The target is the chaperone modulatory protein CbpM, from Pseudomonadota.

Target sequence: MEDGMMKTSLTVELTLKEVCEISDVPTEVMITIIEEGIIEPKGASPDEWSFDTYMLSIAKRAFRVHRDFEIEWTGIPLYLDMIGQLEKLRTENKSLKQRLNRFLLE

Starting antibody Fv, numbered sequentially along each chain: VH: EVQLVESGAEVKKPGSSVKVSCKASGGSFSSYAISWVRQAPGQGLEWMGGIFPISGTANYAQKFQGRVTITADRSTSTVYMELSGLRSEDTAVYYCARVEWIGRSFAFALWGRGTLVTVSS VL: QSVLTQPPSASGTPGQRVTISCSGSSSNIGKRPVYWYQQLPGTAPKLLIYRDDQRPSGVPDRFSGSKSGTSASLAISGLRSEDEADYYCATSGGGFYSRVFGGGTKLTVL

Backbone model:
């Protein structure tokens, strides 16, 4: 299902100021993240923008990747996708190893 | 209908300062970034700096760093641009522009009429 | 000397199609959105095109923008005498409220 990146926000709708304060992402950086299409808040203008916790987590990761690895903003979406795939494969590998270990011991 | 109202034309001596105001009429711009763009006679447009009231931060073009100060008064919906150490080459029309989010892009969609600052020796 | 290069002038007759070029680099036009502004004589600039090829409400569809590689172009079809103005291209200058402007093109309608 192509909605794997979409999450239902059951708890929180954050303003631009709030999402920046909670994430510890500078406001100018958050704006850049939005301009680059890394996250897409709801609302017609910055004072109406609403962010959920998924967007908050993506913005934090994007900022850290940009700052710590000096990756240009235009490359961030690819990098985040690759990291997500790596984490998924590592989780699957750990699960398979646990199943195999139980089978071999039993 | 929102318009940006700039302060009136000014004549200044070299070495002095000028402070130009930009106020939204009939609306709020306390949540919008405001940029300042100048145009010397017969010349093109030159970005000077801007302010984003939500973050309270101002940024300046390197050429003007140290000479320009941009501030906002949210209670009056007014942004100020102050340029110090005026020289004759600072003679220009000074525009404010409101930065709007349209079609998933930030654009200078609303402009003031401009303030002529003449620096004469 | 502007980072974005435009011809200093262009001309056409009523009804013609005219194009105005804007040449930049991979560090600006190549990775940043392009804007076009119209400045009628004695007036403030007006947003004509944003995000390379989008028209704001109220701008006629005879104005169109395009981008290819490190160059952008403004096309005006069905040229009218009221189109006589200066036209500026721009890109973002490293933040959402900064701009780098081209040197401008004076369009004369003959």
């Amino acid at each position: 299902m192509e909605d794997g990146m979409m999450k239902t926000s059951l708890t929180v709708e954050l303003t631009l100021k709030e999402v920046c304060e909670i994430s510890d992402v500078p406001t100018e950086v958050m704006i850049t993240i939005i301009e680059e299409g890394i996250i897409e808040p709801k609302g017609a203008s910055p004072d109406e923008w609403s962010f959920d916790t998924y967007m908050l987590s993506i913005a934090k990761r994007a900022f850290r990747v940009h700052r710590d690895f000096e990756i240009e903003w235009t490359g961030i979406p690819l990098y985040l996708d690759m990291i997500g795939q790596l984490e998924k494969l590592r989780t699957e590998n750990k699960s398979l190893k646990q199943r195999l270990n139980r089978f071999l011991l039993e | 209908e929102v318009q940006l109202v700039e302060s009136g034309a000014e004549v200044k001596k070299p070495g002095s300062s000028v402070k130009v105001s930009c106020k939204a009429s009939g609306g709020s711009f306390s949540s919008y970034a405001i940029s300042w763009v100048r145009q010397a006679p017969g010349q093109g447009l030159e970005w000077m700096g801007g302010i984003f009231p939500i973050s309270g931060t101002a940024n300046y073009a390197q050429k003007f760093q140290g000479r320009v100060t941009i501030t906002a008064d949210r209670s009056t919906s007014t942004v100020y641009m102050e340029l110090s150490g005026l020289r004759s080459e600072d003679t220009a029309v000074y525009y404010c522009a409101r930065v709007e989010w349209i079609g998933r892009s930030f654009a200078f969609a609303l402009w003031g009429r401009g303030t002529l600052v003449t620096v004469s020796s | 000397q502007s980072v974005l290069t435009q011809p200093p002038s262009a001309s056409g007759t009523p009804g013609q199609r005219v194009t105005i070029s804007c040449s930049g680099s991979s560090s600006n036009i190549g990775k940043r959105p392009v804007y076009w502004y119209q400045q009628l004589p004695g007036t403030a600039p007006k947003l004509l095109i944003y995000r390379d090829d989008q028209r704001p409400s109220g701008v006629p569809d005879r104005f169109s923008g395009s981008k290819s590689g490190t160059s952008a172009s403004l096309a005006i079809s069905g040229l009218r005498s009221e189109d006589e103005a200066d036209y500026y291209c721009a890109t973002s200058g490293g933040g959402f409220y900064s701009r780098v402007f081209g040197g401008g093109t004076k369009l004369t309608v003959l």

All structures and effects here are computed predictions, with nothing measured in a lab.

The first mutant combines heavy-chain R104G and S105T with light-chain F96Y, and is predicted to be deleterious. In the starting design, heavy-chain Arg104 forms a salt bridge with target Glu40, light-chain Phe96 rests on target Ile31, and heavy-chain Ser105 has no stable partner. The mutant cannot be placed reliably. Losing the salt bridge and loosening the loop with glycine is a plausible cause, though no swap is isolated.

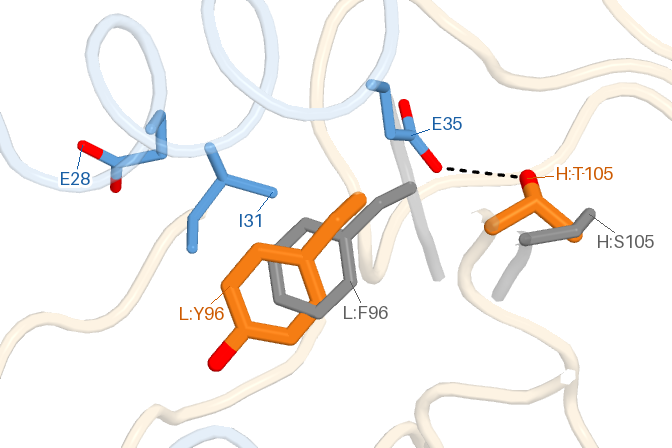
Light-chain F96Y and heavy-chain S105T near target Glu28, Ile31 and Glu35, with old side chains gray, new ones orange and target residues blue. Throughout, dashed lines are the polar contacts of just the one model drawn; the text goes by what most predictions agree on, which may be fewer bonds.

Heavy-chain S55N with light-chain F96V and Y97G is predicted to be deleterious relative to the start. The original residues touch target Thr27, cover Ile31 and hydrogen-bond to Glu28, respectively. No convincing complex emerges, perhaps because shrinking both light-chain aromatics strips too much surface from CDR-L3.

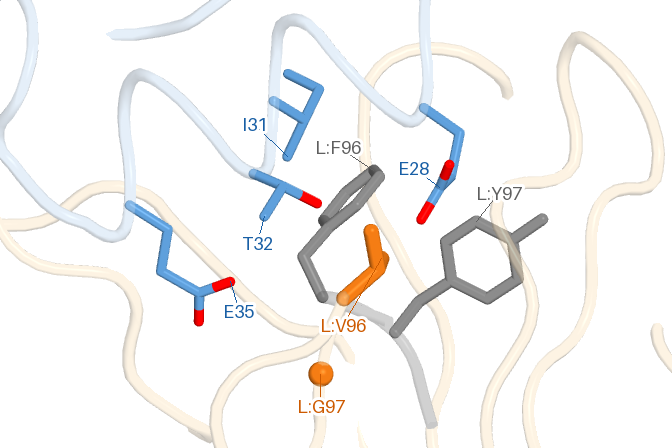
Light-chain F96V and Y97G beside target Glu28 and Ile31.

For heavy-chain F52L and F106L plus light-chain F96D, the predicted effect is deleterious. All three phenylalanines converge on target Ile31, and heavy-chain Phe106 also reaches target Glu35, Pro46 and Trp49. The new contacts are uncertain, but leucines offer less surface, and aspartate seems ill suited to a greasy patch bordered by glutamates.

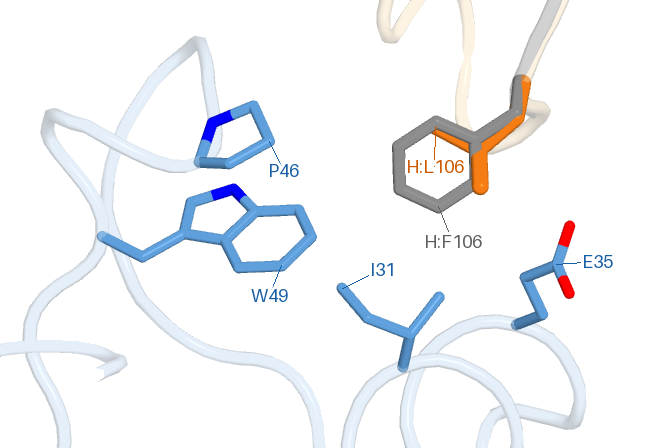
Heavy-chain F106L overlaid on the earlier pose, with target Ile31, Pro46 and Trp49.

Pairing heavy-chain F52L with light-chain F96Y is predicted to be deleterious. Heavy-chain Phe52 lies across target Leu16, Thr27 and Ile31, and the mutant has no dependable binding geometry. Tyrosine preserves the light-chain ring, so the lost heavy-chain ring is the likelier suspect.

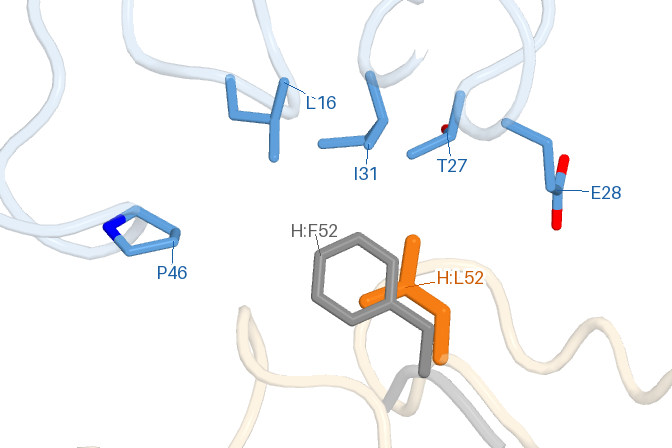
Heavy-chain F52L among target Leu16, Thr27 and Ile31.

Heavy-chain T57V and F106E together are predicted to be deleterious. Heavy-chain Thr57 only grazes target Glu28, whereas Phe106 sits against the target's hydrophobic patch. The mutant's placement is unresolved, but burying a carboxylate there, close to target Glu35, would probably be costly.

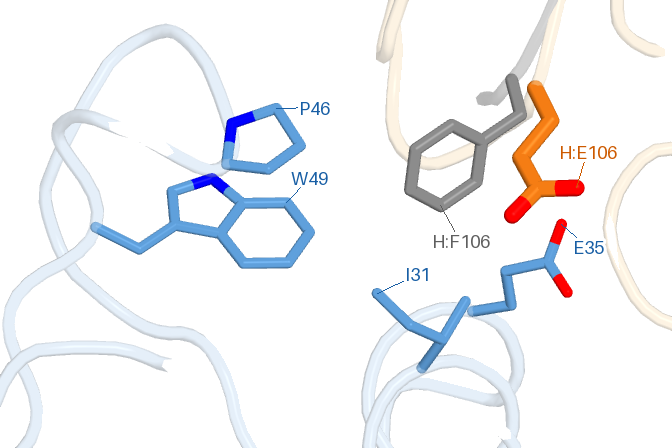
Heavy-chain F106E overlaid on the earlier pose, with target Ile31, Glu35 and Trp49.

Next come heavy-chain N59F and light-chain F96K, a combination predicted to be deleterious. Heavy-chain Asn59 just brushes target Glu28, while light-chain Phe96 covers target Ile31. Lysine might seem attractive near an acidic surface, yet no reliable arrangement appears, possibly because charge cannot replace the ring's packing.

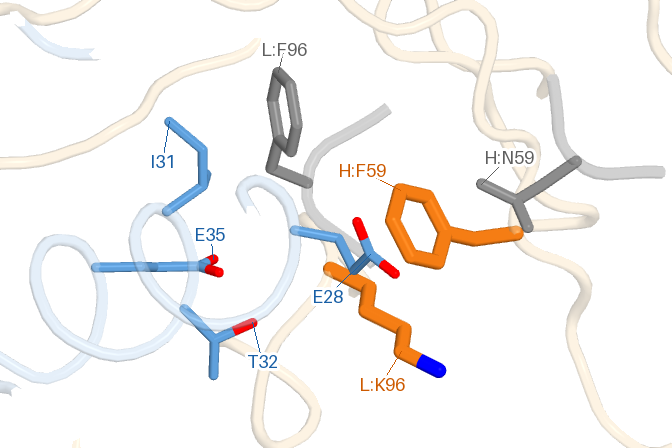
Light-chain F96K and heavy-chain N59F near target Glu28 and Ile31.

With heavy-chain I54V and light-chain F96A, the change is predicted to be deleterious. Both swaps trim nonpolar side chains: the isoleucine meets target Leu16 and Pro46, and the phenylalanine meets target Ile31. Thinner packing may explain why the mutant finds no clear fit. The start remains the running best.

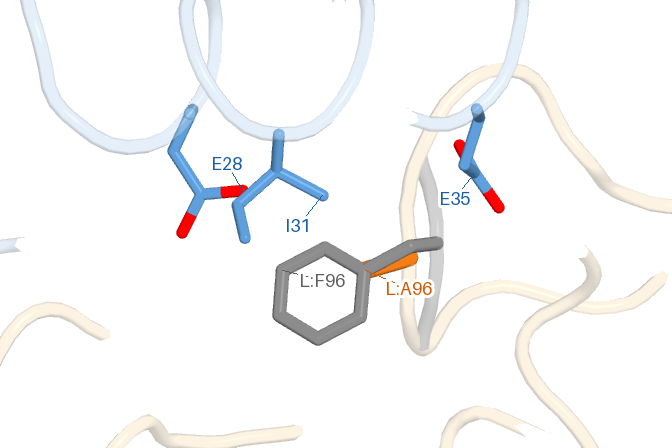
Light-chain F96A overlaid on the earlier pose, with target Glu28, Ile31 and Glu35.

A mutant carrying heavy-chain W101M and light-chain F96R and Y97H is predicted to be deleterious. Heavy-chain Trp101 spans target Ile34, Glu35 and Trp49, and the light-chain pair engages target Ile31 and Glu28. The replacements have no trustworthy placement. Flexible methionine may be a poor substitute for a broad indole, though either light-chain swap could contribute.

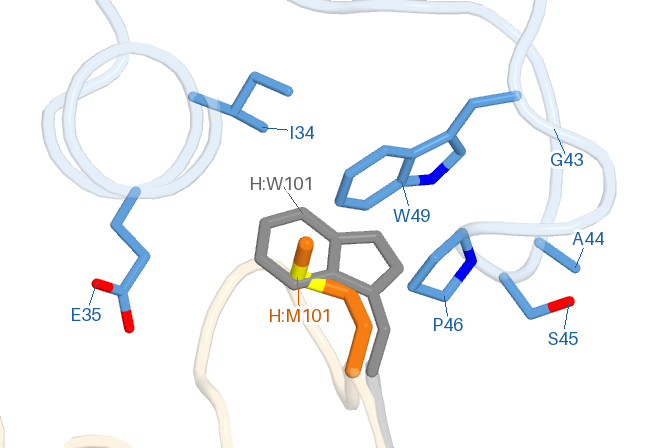
Heavy-chain W101M overlaid on the earlier pose, with target Ile34, Glu35 and Trp49.

Heavy-chain S31Y and S105T with light-chain Y97F are predicted to be beneficial. At heavy-chain position 31, a hydrogen bond to target Asp47 gives way to broader packing across Leu16, Pro46 and Asp47. Heavy-chain Thr105 gains a hydrogen bond to target Glu35. These gains apparently outweigh losing the light-chain hydrogen bond to target Glu28 and the contact of heavy-chain Ile54 with target Pro46. All three swaps enter the running best.

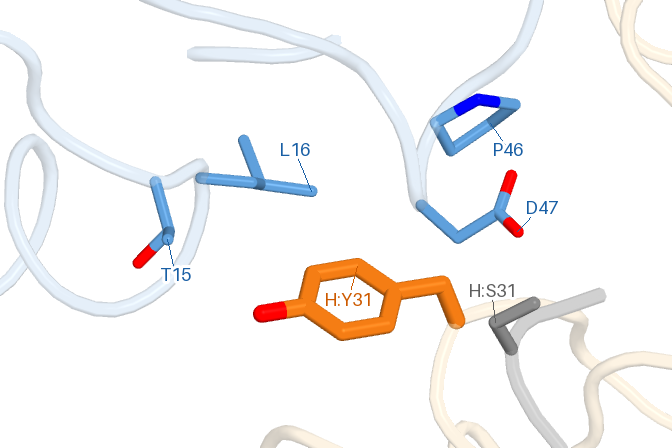
Heavy-chain S31Y beside target Leu16, Pro46 and Asp47.

On that background, heavy-chain I54N and F106Y are predicted to be strongly deleterious. In the running best, heavy-chain Ile54 leans on target Lys17, while Phe106 meets target Ile31, Pro46 and Trp49 and has a backbone hydrogen bond with Glu35. The mutant lacks a credible docking position, suggesting that at least one of these sites tolerates added polarity poorly.

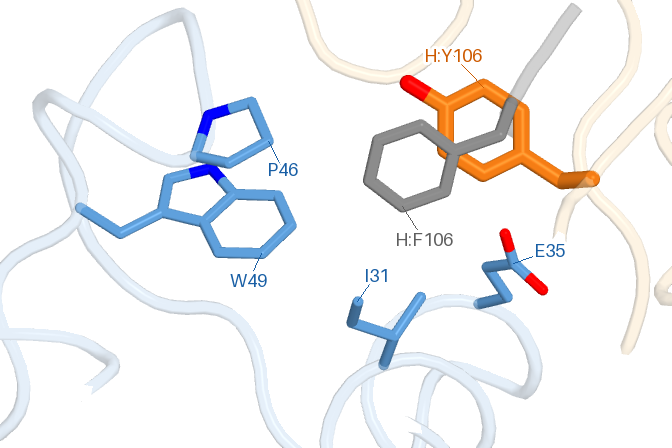
Heavy-chain F106Y among target Ile31, Glu35, Pro46 and Trp49.

The prediction for heavy-chain W101Y and F106Y plus light-chain F97L is strongly deleterious. Both original heavy-chain rings press against target Pro46 and Trp49, while light-chain Phe97 hardly reaches target Glu28. New contacts cannot be assigned. F106Y again falls under suspicion, since its hydroxyl might crowd the patch, but it is not tested alone.

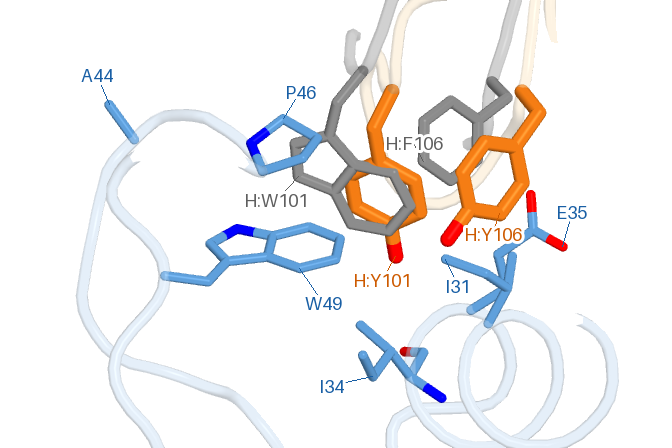
Heavy-chain F106Y and W101Y overlaid on the earlier pose, with target Ile34, Pro46 and Trp49.

Combining heavy-chain Y32S with light-chain F96Y is predicted to be beneficial. The serine gives up hydrogen bonds to target Ser45 and Asp47 and packing against Pro46. Light-chain Tyr96 keeps the ring against target Glu28 and Ile31 and adds a backbone hydrogen bond with Thr32. The visible gain is on the light chain, although credit cannot be separated. Both swaps carry forward.

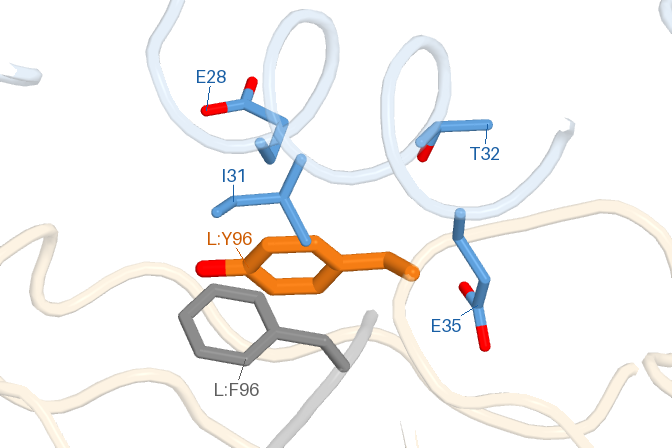
Light-chain F96Y beside target Glu28, Ile31 and Thr32.

Heavy-chain S28Y and W101Q are predicted to be strongly deleterious. Heavy-chain Ser28 merely skims target Asp47, but Trp101 nestles against target Ile34 and Trp49. No well-defined complex remains, plausibly because a smaller, polar glutamine cannot cover that hydrophobic surface.

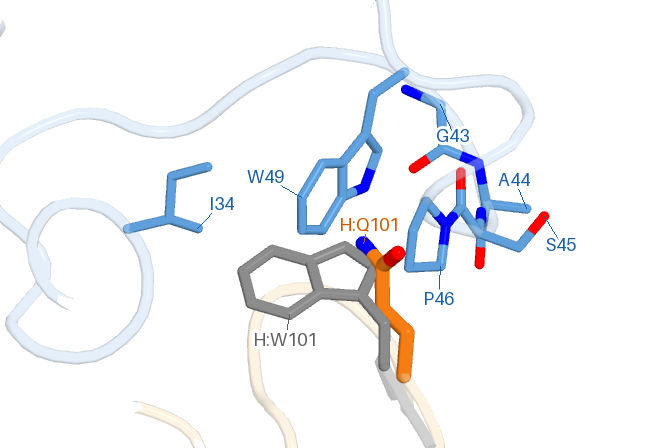
Heavy-chain W101Q overlaid on the earlier pose, with target Ile34 and Trp49.

Heavy-chain Y31I, together with the light-chain reversion Y96F, is predicted to be deleterious. Isoleucine keeps contact with target Asp47 but loses Pro46. Light-chain Phe96 retains the tyrosine's contacts, including the backbone bond with target Thr32, so that bond does not need the hydroxyl. Elsewhere, heavy-chain Phe52 and Ile54 pick up target Pro46, while Phe52 loses target Thr27 and light-chain Phe97 loses target Ile31. Isoleucine's shorter reach or this repacking may be responsible.

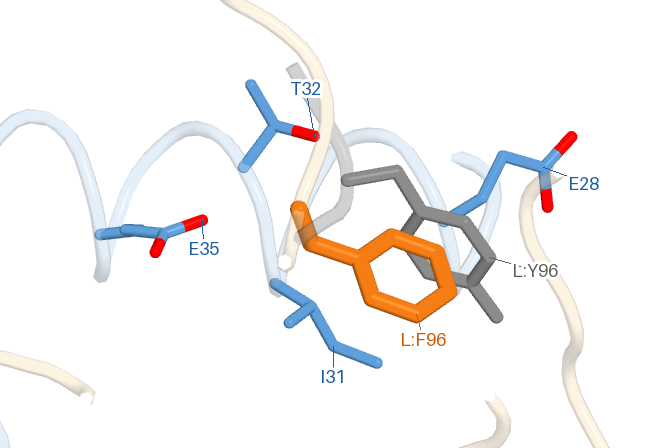
Light-chain Y96F beside target Glu28, Ile31 and Thr32.

When heavy-chain F106L joins light-chain R32F, the effect is predicted to be strongly deleterious. The swaps remove a ring lying against target Ile31, Glu35 and Trp49, and an arginine that pairs with target Glu36 and touches Thr74. Either loss could explain why the mutant has no settled orientation.

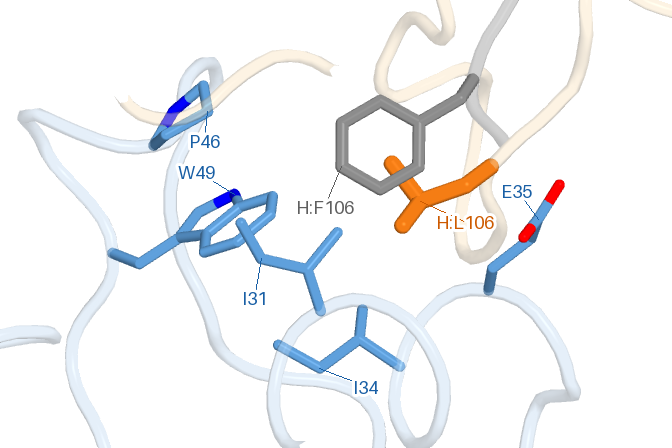
Heavy-chain F106L among target Ile31, Glu35 and Trp49.

The heavy-chain pair S32Y and F108I is predicted to be beneficial. Restored Tyr32 lies against target Ser45 and Pro46, where serine makes no lasting contact. Neither residue at heavy-chain position 108 steadily touches the target, so contacts do not explain any contribution from that swap. This mutant becomes the running best.

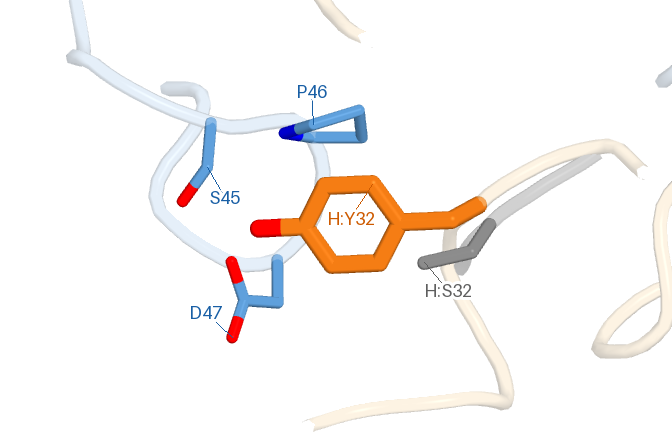
Heavy-chain S32Y beside target Ser45, Pro46 and Asp47.

Introducing heavy-chain A33P and F52L is predicted to be strongly deleterious. Leucine keeps target Thr27 and Ile31 but exchanges Leu16 for Glu28, and the antibody shifts. Heavy-chain Tyr31, Ser55 and Trp101 lose target Asp47, Thr27 and Pro46, respectively. New hydrogen bonds to target Asp47 and packing against Val29 apparently fail to compensate. Proline, like the alanine it replaces, has no steady target partner but could distort its loop.

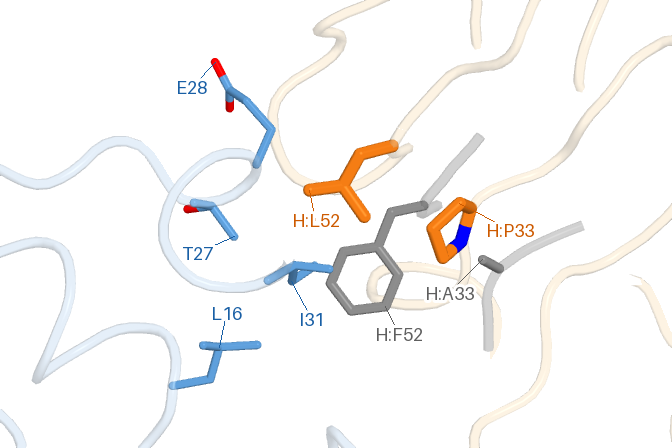
Heavy-chain F52L and A33P near target Leu16, Thr27, Glu28 and Ile31.

Light-chain R32Y with P33Y is predicted to be strongly deleterious. Tyrosine cannot reproduce the arginine's salt bridge to target Glu36, and the proline, though it makes no persistent contact, may hold CDR-L1 in shape. With no reliable model of this complex, both explanations stay open.

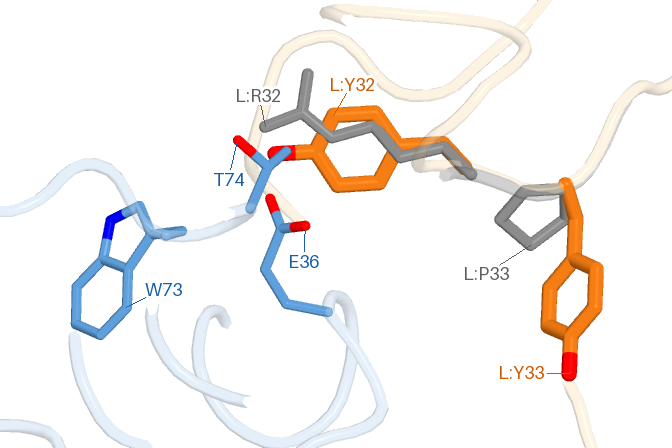
Light-chain R32Y and P33Y overlaid on the earlier pose, with target Glu36, Trp73 and Thr74.

The overall best carries heavy-chain S31Y, S105T and F108I with light-chain F96Y and Y97F. It is predicted to be far better than the start, with moderate confidence in its interface.

Final sequence: VH: EVQLVESGAEVKKPGSSVKVSCKASGGSFSYYAISWVRQAPGQGLEWMGGIFPISGTANYAQKFQGRVTITADRSTSTVYMELSGLRSEDTAVYYCARVEWIGRTFAIALWGRGTLVTVSS VL: QSVLTQPPSASGTPGQRVTISCSGSSSNIGKRPVYWYQQLPGTAPKLLIYRDDQRPSGVPDRFSGSKSGTSASLAISGLRSEDEADYYCATSGGGYFSRVFGGGTKLTVL

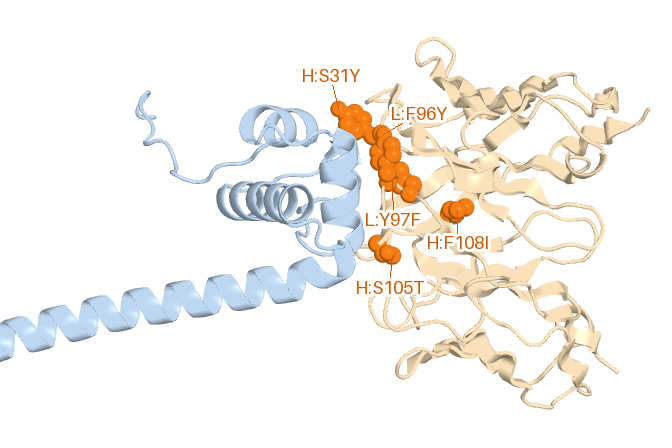
The final complex, with the target pale blue, the binder pale orange and side chains that differ from the start as orange spheres.

Against CbpM, the predictions favor an aromatic center: heavy-chain Phe52, Trp101 and Phe106 covering the patch formed by target Leu16, Ile31, Ile34, Pro46 and Trp49. Tyrosines at heavy-chain positions 31 and 32 extend that cover along target Ser45 to Asp47. Light-chain Tyr96 and Phe97 add rings against target Ile31, with backbone hydrogen bonds involving target Thr32 and Glu35.

Around that center, the favored design matches acidic residues with arginines: heavy-chain Arg104 with target Glu40, and light-chain Arg32 and Arg99 with target Glu36 and Glu35. The predictions argue against shrinking the central rings, making the central heavy-chain ones more polar, putting charge at light-chain position 96, or removing the salt bridges to target Glu36 and Glu40. Because every mutant combines swaps, each of these preferences remains an inference.